Designing a minibinder against an IrrE N-terminal-like domain protein

The target is a bacterial IrrE N-terminal-like domain-containing protein.

Target sequence: MLKRGFKAQSERRSVEIRKKFGLQPDAPLSARKVAAAYDILVWTEADIAGVSGDDLVQLTVTDPDSWSAFTMRVGEKHLIVVNSSQSEPRQNSVIMHELSHILLGHELTSAGLTADGHFVPTSYNQDQEDEADWLAGTLLLPRPALLRIRRTGMTDHQAMNNFQVSSQMLTWRIRMTGVDYQLSNARKRRARG

Starting binder: MTLEVGIRFHARRYNKHAARLALRALRQYAREVDDDVEVEVEMFEDGSIVIRVVARRRRRRRR

The predicted pose of the binder on its target:
């Protein structure tokens, strides 16, 4: 699934990126701020001129969950377009996922054309999706942030609001990092010693 | 000079509205990256679509 050392490298990236903003390792980090720091432009559908009203209604009102984002590269420059009708925590995670692909050097393939001429994605790489998910989750909720959440007694709702993440992201990060197990073991060592 | 284009699209299925939005975004963004080029989108009678980056035409030859 993930390469050896990938998780540790992701934590180092989080520290490095936060340091660029003058942030402590446990501070909240906005996906839009990360994009700006790397000269990656972020648009919503509202930034795109000449889109038909019918297309906009379909994408943002009628079936807003039909899409989340797309990323394009022109020359060496990147653009992420994100669905503005989705919640702020959802946009934050979607943008961070796309940014993680770019930061990890995952290739953007040309869009495929079907025999009937429709524009479709040309490839899907599960290992790259797993890497992008892990890095994005680490950038949003690194281990220091998770430890701070627990040590300061933040409720899950307080943590979600402070870090602009969903309950699903918070739960997943806590489970996969083992921070609760780590803290339980530290209590046992102190009690024994 | 060849200007390479790549796209990653996060949708599980074809969505013609999202595809049209992406093509609009590509045309607009390509011009912002390099004002001397345009993205041409050609649709052929068989429904195929070709996306090309070409030199932008100027009005200097009106006379």
């Amino acid at each position: 699934m993930l390469k050896r050392g990938f998780k540790a490298q992701s934590e180092r990236r989080s520290v490095e990126i936060r340091k660029k903003f003058g942030l402590q390792p446990d501070a909240p980090l906005s996906a839009r701020k990360v994009a700006a720091a790397y000269d990656i432009l972020v648009w919503t559908e509202a930034d795109i001129a000449g889109v038909s009203g019918d297309d906009l209604v379909q994408l943002t009102v009628t079936d807003p969950d039909s899409w989340s984002a797309f990323t394009m590269r022109v020359g060496e420059k990147h653009l992420i377009v994100v669905n503005s009708s989705q919640s702020e925590p959802r946009q934050n995670s979607v943008i961070m996922h796309e940014l993680s692909h770019i930061l990890l050097g995952h290739e953007l393939t040309s869009a495929g054309l079907t025999a009937d001429g429709h524009f479709v994605p040309t490839s899907y790489n599960q290992d790259q999706e797993d890497e992008a998910d892990w890095l994005a989750g680490t950038l949003l909720l690194p281990r220091p942030a998770l430890l701070r959440i627990r040590r300061t007694g933040m409720t899950d709702h307080q943590a979600m609001n402070n870090f602009q993440v969903s309950s699903q992201m918070l739960t997943w990060r806590i489970r996969m990092t083992g921070v609760d197990y780590q803290l339980s073991n530290a209590r046992k060592r102190r009690a024994r010693g | 000079m060849t200007l390479e284009v790549g796209i990653r699209f996060h949708a599980r299925r074809y969505n013609k509205h999202a595809a049209r939005l992406a093509l609009r975004a590509l045309r607009q963004y390509a011009r912002e990256v390099d004002d001397d080029v345009e993205v041409e989108v050609e649709m052929f009678e068989d429904g195929s679509i070709v996306i090309r980056v070409v030199a932008r035409r100027r009005r200097r030859r009106r006379r």

All structures and outcomes here are computed rather than measured, so real binding may differ.

With p.His10Gln+p.Arg12Lys+p.Val50Arg, the binder is predicted to rank alongside the starting design, which serves as the baseline until a candidate beats it. Gln10 keeps histidine's hydrogen bond to target Glu98, adds one to His97 and pairs with the backbone at Ser68 and Ala69, for no net benefit. Binder Lys12 and Arg50 make no lasting contact.

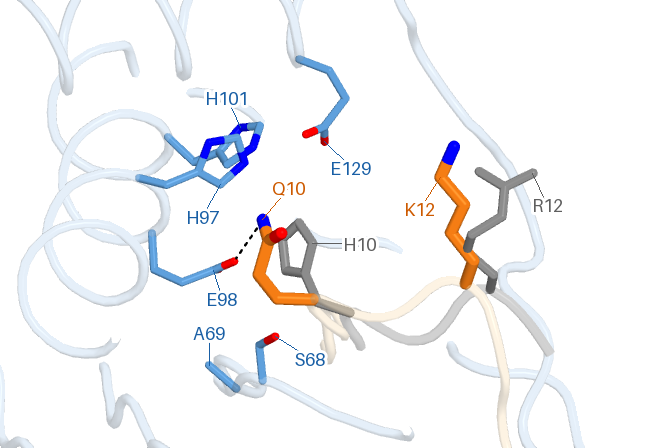
Substitutions p.His10Gln+p.Arg12Lys with target Ser68, His97 and Glu98, showing old side chains in gray, new ones in orange and target residues in blue. In every panel, a dashed line is a polar contact in that particular model; the text counts only contacts that most of the models share.

The p.Arg8Gln+p.Tyr29Glu+p.Val50Leu candidate's engagement with the target is expected to fade, so the baseline stays. Binder Tyr29 lies against a largely hydrophobic target patch including Leu41, Trp43, Met72, Val74 and Leu79, whereas Glu29 reaches only the last two. Placing a charge there is a plausible cause, although binder Gln8 also gives up target His101 and Glu107 while bonding to Glu129.

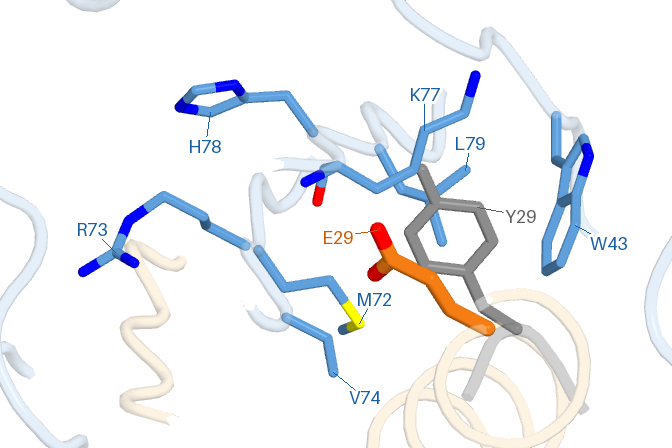
Substitution p.Tyr29Glu with target Trp43, Met72, Val74 and Leu79.

The modelled interaction between the target and the p.Tyr14His+p.Leu21Met+p.Leu26Ile candidate is essentially unaffected, and nothing carries forward. In the binder's helix, Met21 keeps leucine's target neighbors, including Ile48, Trp67 and Phe70, while Ile26 still meets target Met72. Both preserve hydrophobic character. In the loop, His14 retains target His118 but lets go of Phe119 and Val120.

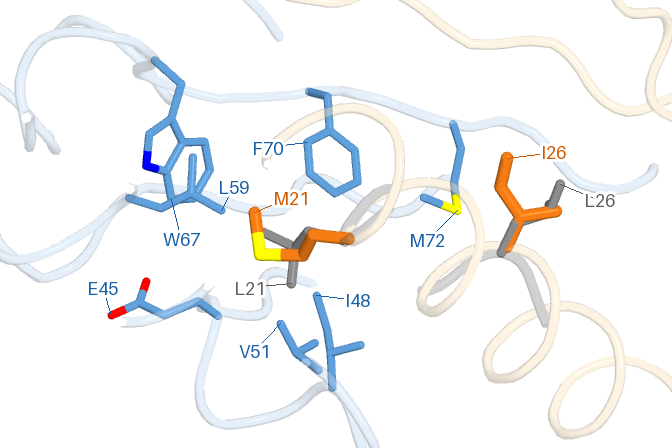
Substitutions p.Leu21Met+p.Leu26Ile with target Ile48, Trp67, Phe70 and Met72.

With p.Arg24Leu+p.Ser48Lys, the binder is computed to rank level with the baseline, which stands. Leu24, in the helix, cannot reproduce arginine's hydrogen bond to the backbone of target Gly50, but still rests against Val51, suggesting that this bond is dispensable. Binder position 48 has no stable contact before or after.

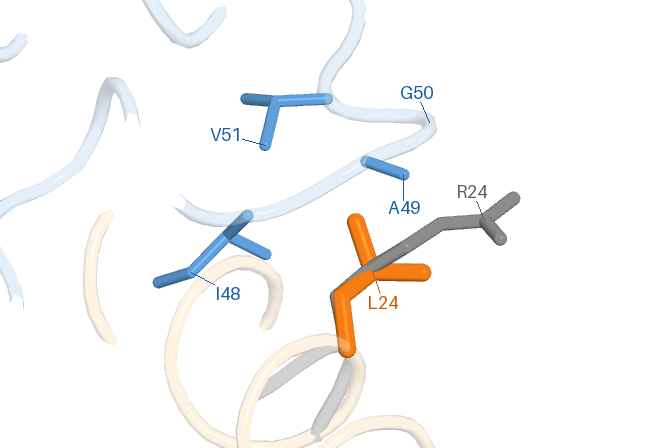
Substitution p.Arg24Leu with target Gly50 and Val51.

For p.Leu3Met+p.Glu4Asp+p.Val50Asp, predicted engagement remains steady, and the baseline is kept. In the binder's opening loop, Met3 touches target Gly75 as well as Val74. The shorter Asp4 loses the salt bridge to target Arg73 but keeps its backbone hydrogen bond to Gly75, which does not depend on side-chain reach.

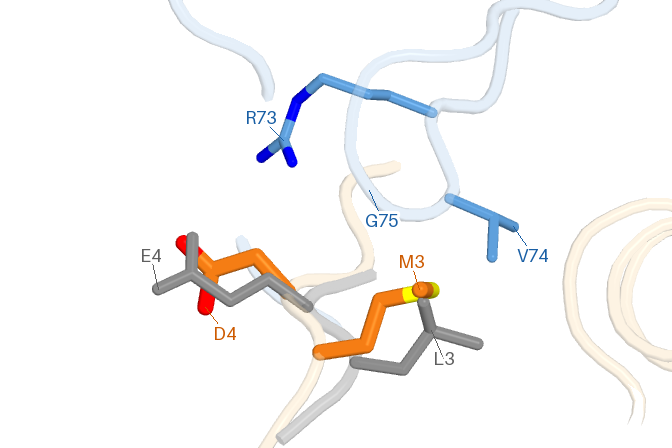
Substitutions p.Leu3Met+p.Glu4Asp with target Arg73, Val74 and Gly75.

The target's interaction with the p.Gly6Glu+p.His10Gln+p.His17Leu candidate is predicted to be about the same, so the baseline holds. Glu6, on the binder's first strand, adds a salt bridge to target Arg73 and contact with Leu108. Meanwhile, Gln10 trades target His97 and Glu98 for Ser68 and Ala69, and Leu17 loses the hydrogen bond to target Asp55. Gains and losses may cancel.

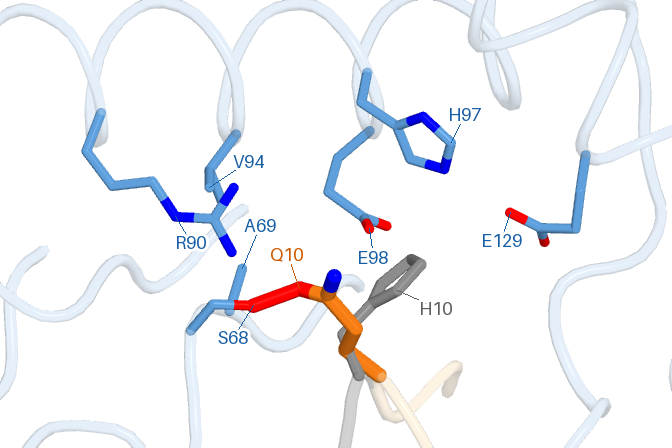
Substitution p.His10Gln with target Ser68, Ala69, His97 and Glu98.

With p.Glu4Arg+p.Tyr14Pro, the binder is expected to rank beside the baseline and does not replace it. Arg4 turns the salt bridge with target Arg73 into a meeting of like charges, yet the backbone bond to Gly75 survives. Pro14 retains only target His118. Both loop positions appear forgiving.

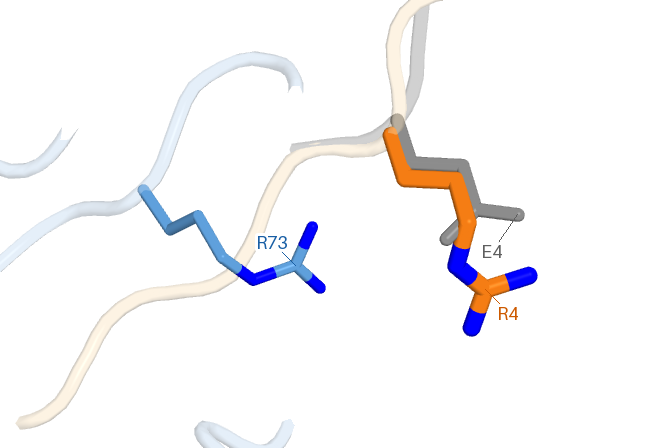
Substitution p.Glu4Arg with target Arg73.

The p.Phe9Leu+p.Leu21Arg candidate's predicted engagement fades sharply, and it is set aside. The binder cannot be placed reliably, so its new contacts are unknown. In the baseline, binder Leu21 sits among target Ile48, Val51, Leu59, Trp67 and Phe70, where burying a charge would probably be costly. Removing binder Phe9's ring from beside target Phe70 and Phe119 could also contribute.

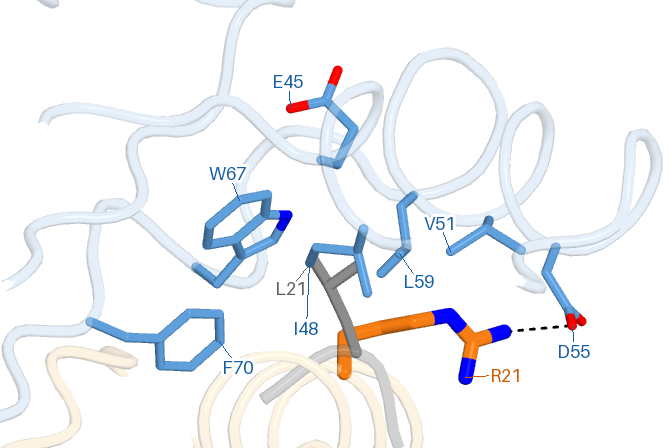
Substitution p.Leu21Arg with target Ile48, Val51, Leu59, Trp67 and Phe70.

With p.Arg8Gln+p.Leu21Met, the computed interaction is little changed, leaving the baseline in place. Met21 again preserves leucine's contacts. Gln8 loses target His101, Glu107 and Leu108, but keeps the backbone pairing with Thr71 and bonds to Glu129. That tolerance points toward p.Tyr29Glu as the cause of the second candidate's decline.

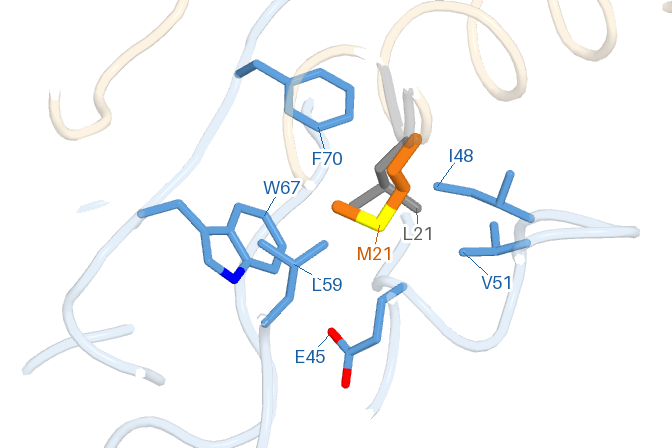
Substitution p.Leu21Met with target Ile48, Leu59, Trp67 and Phe70.

With p.Leu3Phe+p.Leu21Ile, the binder's predicted rank roughly matches the baseline's, and neither substitution is kept. Ile21 loses target Glu45 and Trp67 but still nestles against Ile48, Val51, Leu59 and Phe70, apparently enough hydrophobic contact. Phe3 stays on target Val74 and extends to Gly75.

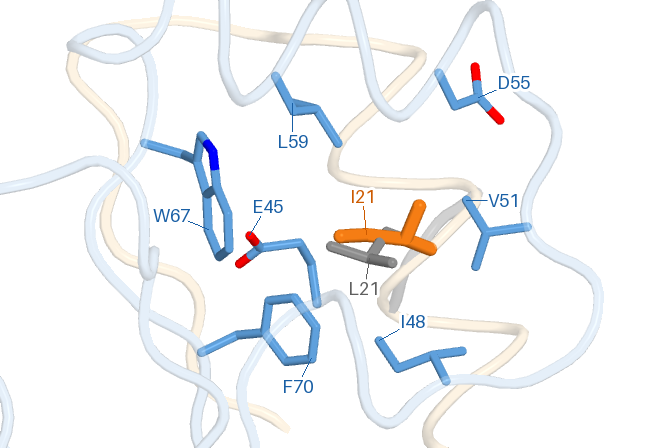
Substitution p.Leu21Ile with target Ile48, Val51, Leu59 and Phe70.

The p.Gln28Asn+p.Glu32Ile candidate's engagement is expected to hold steady, so the baseline continues. Both helix positions remain against target Trp43. The shorter Asn28 still bonds to the target backbone at Ala49 but no longer at Asp47, a loss the interface seems to absorb.

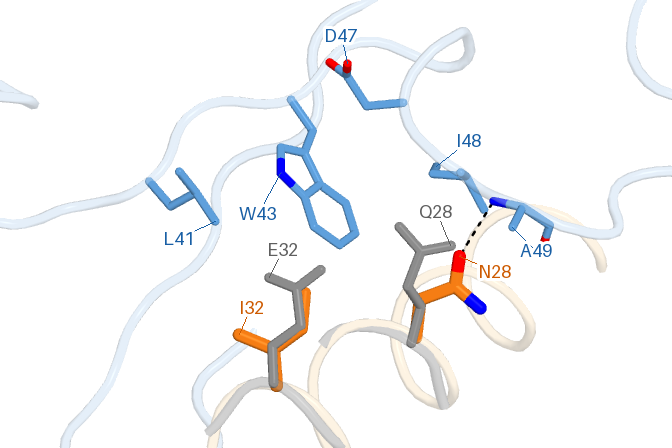
Substitutions p.Gln28Asn+p.Glu32Ile with target Trp43, Asp47 and Ala49.

The modelled interaction of the p.Phe9Gln+p.Glu32His candidate with the target is largely unaffected, and the baseline stays. Gln9 keeps target Phe70 and loses Phe119, while His32 shifts from target Trp43 to Leu41. An aromatic ring at binder position 9 thus looks optional, making p.Leu21Arg the likelier cause of the earlier sharp drop.

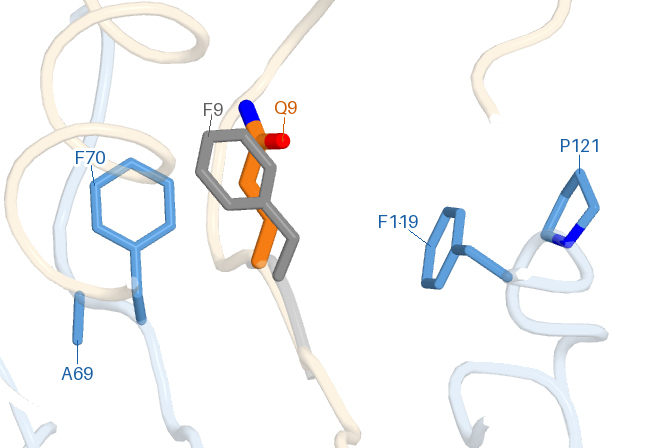
Substitution p.Phe9Gln with target Phe70 and Phe119.

With p.Leu21Val+p.Glu32Tyr, the binder is predicted to rank alongside the baseline and is not adopted. The small Val21 reaches only target Val51 and Leu59, and Tyr32 meets target Leu41 instead of Trp43. At binder position 21, hydrophobic character appears to matter more than exact size.

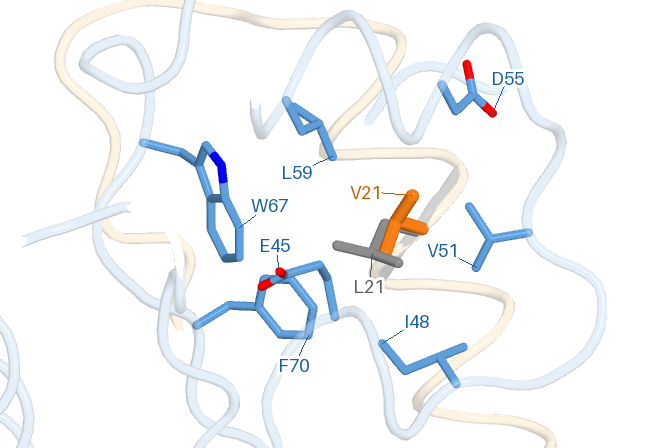
Substitution p.Leu21Val with target Val51, Leu59 and Trp67.

The p.His17Leu+p.Ala19Gln candidate's engagement is predicted to intensify, and it becomes the baseline. Leu17, early in the helix, gives up histidine's hydrogen bond to target Asp55 but still lies against Asp55, Gln58 and Leu59. Gln19 loses alanine's faint contact with target Phe119. Leucine may suit the edge of this hydrophobic patch, but it also appeared in an earlier neutral combination, so neither substitution can take sole credit.

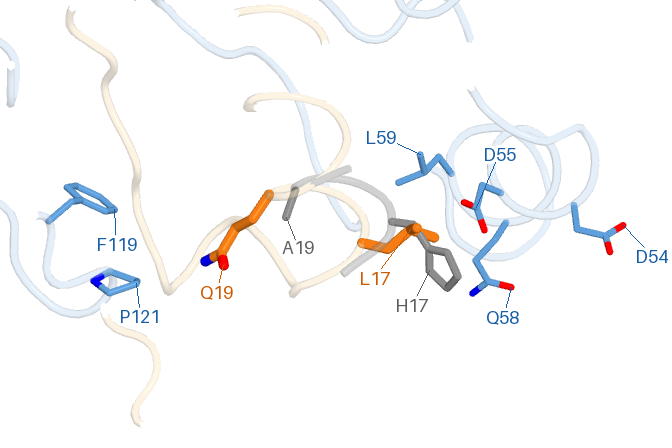
Substitutions p.His17Leu+p.Ala19Gln with target Asp55, Gln58, Leu59 and Phe119.

With p.Gly6Glu+p.Tyr14Gln+p.Ala22Gly added, the computed interaction benefits, and all three join the baseline. Glycine at binder position 6 offers only a backbone bond to target Arg73; glutamate keeps it, adds a salt bridge and leans against target Leu108. Binder position 14 now has no stable contact with either residue, and Gly22 merely grazes target Phe70, where alanine rested. The charge pair is an appealing explanation, though it is not isolated and brought no net gain in its earlier combination.

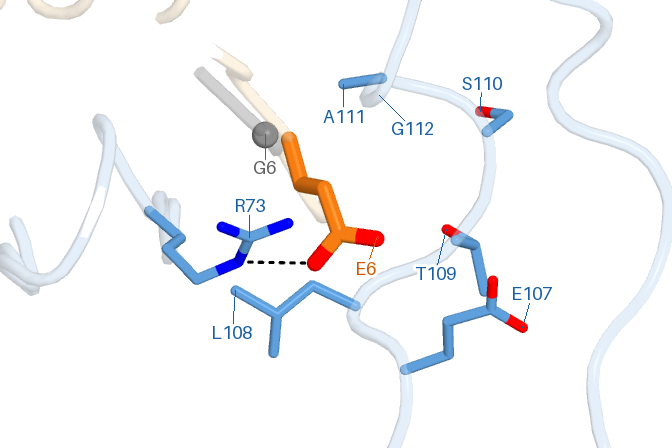
Substitution p.Gly6Glu with target Arg73 and Leu108.

With p.Ile7Leu+p.Ala25Gly, the binder is expected to rank far below the baseline and is dropped. Leu7 meets target Met72 as isoleucine does, but Gly25 only brushes target Ile48, against which alanine's methyl group sat. Binder Arg8 also loses contacts with target His97 and Glu98. Another glycine near Gly22 may loosen the binder's helix, or leucine may suit the strand less well.

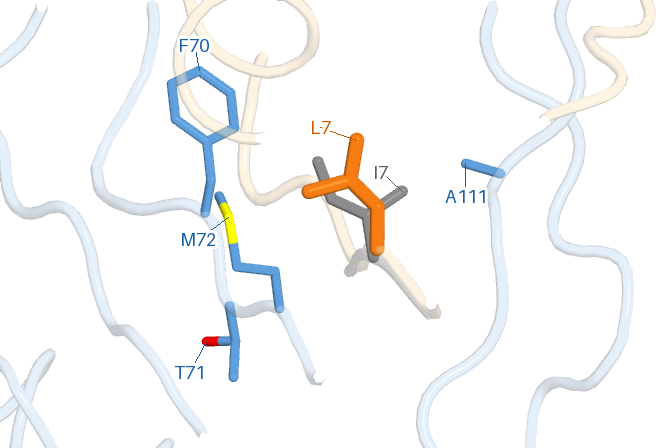
Substitution p.Ile7Leu with target Phe70, Thr71 and Met72.

For p.Glu4Ser+p.Ala18Leu+p.Arg52Ile, modelled engagement falls steeply, so the baseline stands. Ser4 replaces the salt bridge to target Arg73 with a hydrogen bond, though losing that bridge was tolerated before. Leu18 reaches target Phe70 as well as Trp67, Ile52 makes no lasting contact, and binder Arg8 loses contacts with target His97, Glu98 and His101. Extra bulk at binder position 18 might shift the fit, but the contacts do not settle the cause.

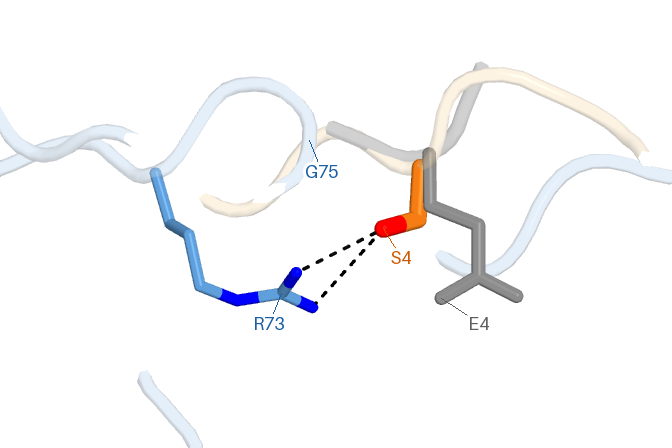
Substitution p.Glu4Ser with target Arg73 and Gly75.

The interaction between the target and the p.Arg8Thr+p.Arg24Val+p.Gln28Met candidate is predicted to suffer greatly, and the baseline is retained. Thr8 keeps only the backbone pairing with target Thr71, giving up salt bridges to Glu98 and Glu129 and hydrogen bonds to His97 and His101. Binder Val24 and Met28 still touch the target but lose the hydrogen bonds to its backbone at Asp47 and Ala49. These polar losses probably matter, though their shares cannot be separated.

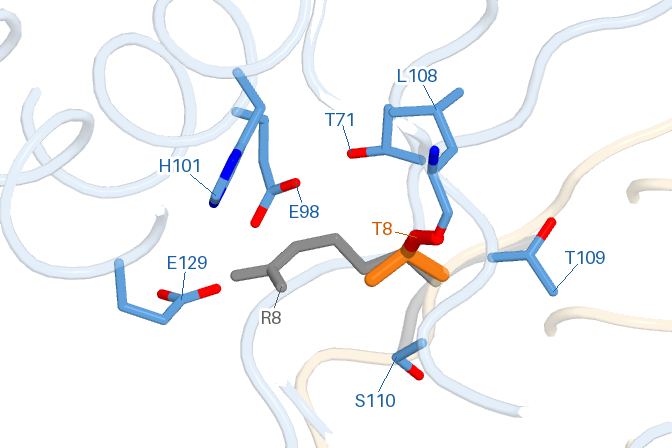
Substitution p.Arg8Thr with target Thr71, Glu98, His101 and Glu129.

The best design carries p.Gly6Glu+p.Tyr14Gln+p.His17Leu+p.Ala19Gln+p.Ala22Gly. It is predicted to rank far above the start, with a confidently modelled interface.

Final binder: MTLEVEIRFHARRQNKLAQRLGLRALRQYAREVDDDVEVEVEMFEDGSIVIRVVARRRRRRRR

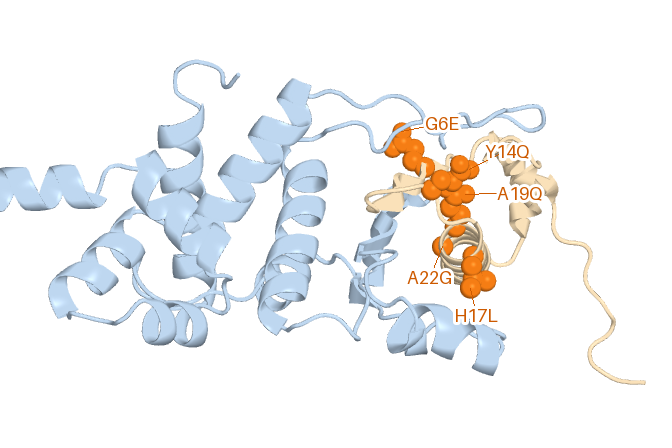
The final complex, with the target pale blue, the binder pale orange and side chains that differ from the start as orange spheres.

The predictions favor a binder that pairs a strand with the target's backbone from Ser68 to Arg73 and lays a helix across the neighboring hydrophobic surface. On the strand, the preferred combination has Glu6 facing target Arg73 and Arg8 reaching target Glu98 and Glu129. Glutamine is tolerated at position 8 in the starting design, so a long polar side chain may suffice.

Along the binder's helix, they favor Leu17 together with Gln19, a hydrophobic residue at 21 (leucine, methionine, isoleucine or valine), tyrosine at 29, alanines at 18 and 25, and an amide at 28 that can bond to the target backbone. Binder positions 3, 4, 14 and 32 accept varied chemistry.

The changes to avoid, each inferred from combined substitutions, are a charge at binder position 21 or 29, more bulk at 18, glycine at 25 alongside leucine at 7, and stripping the polar contacts from 8, 24 and 28 together.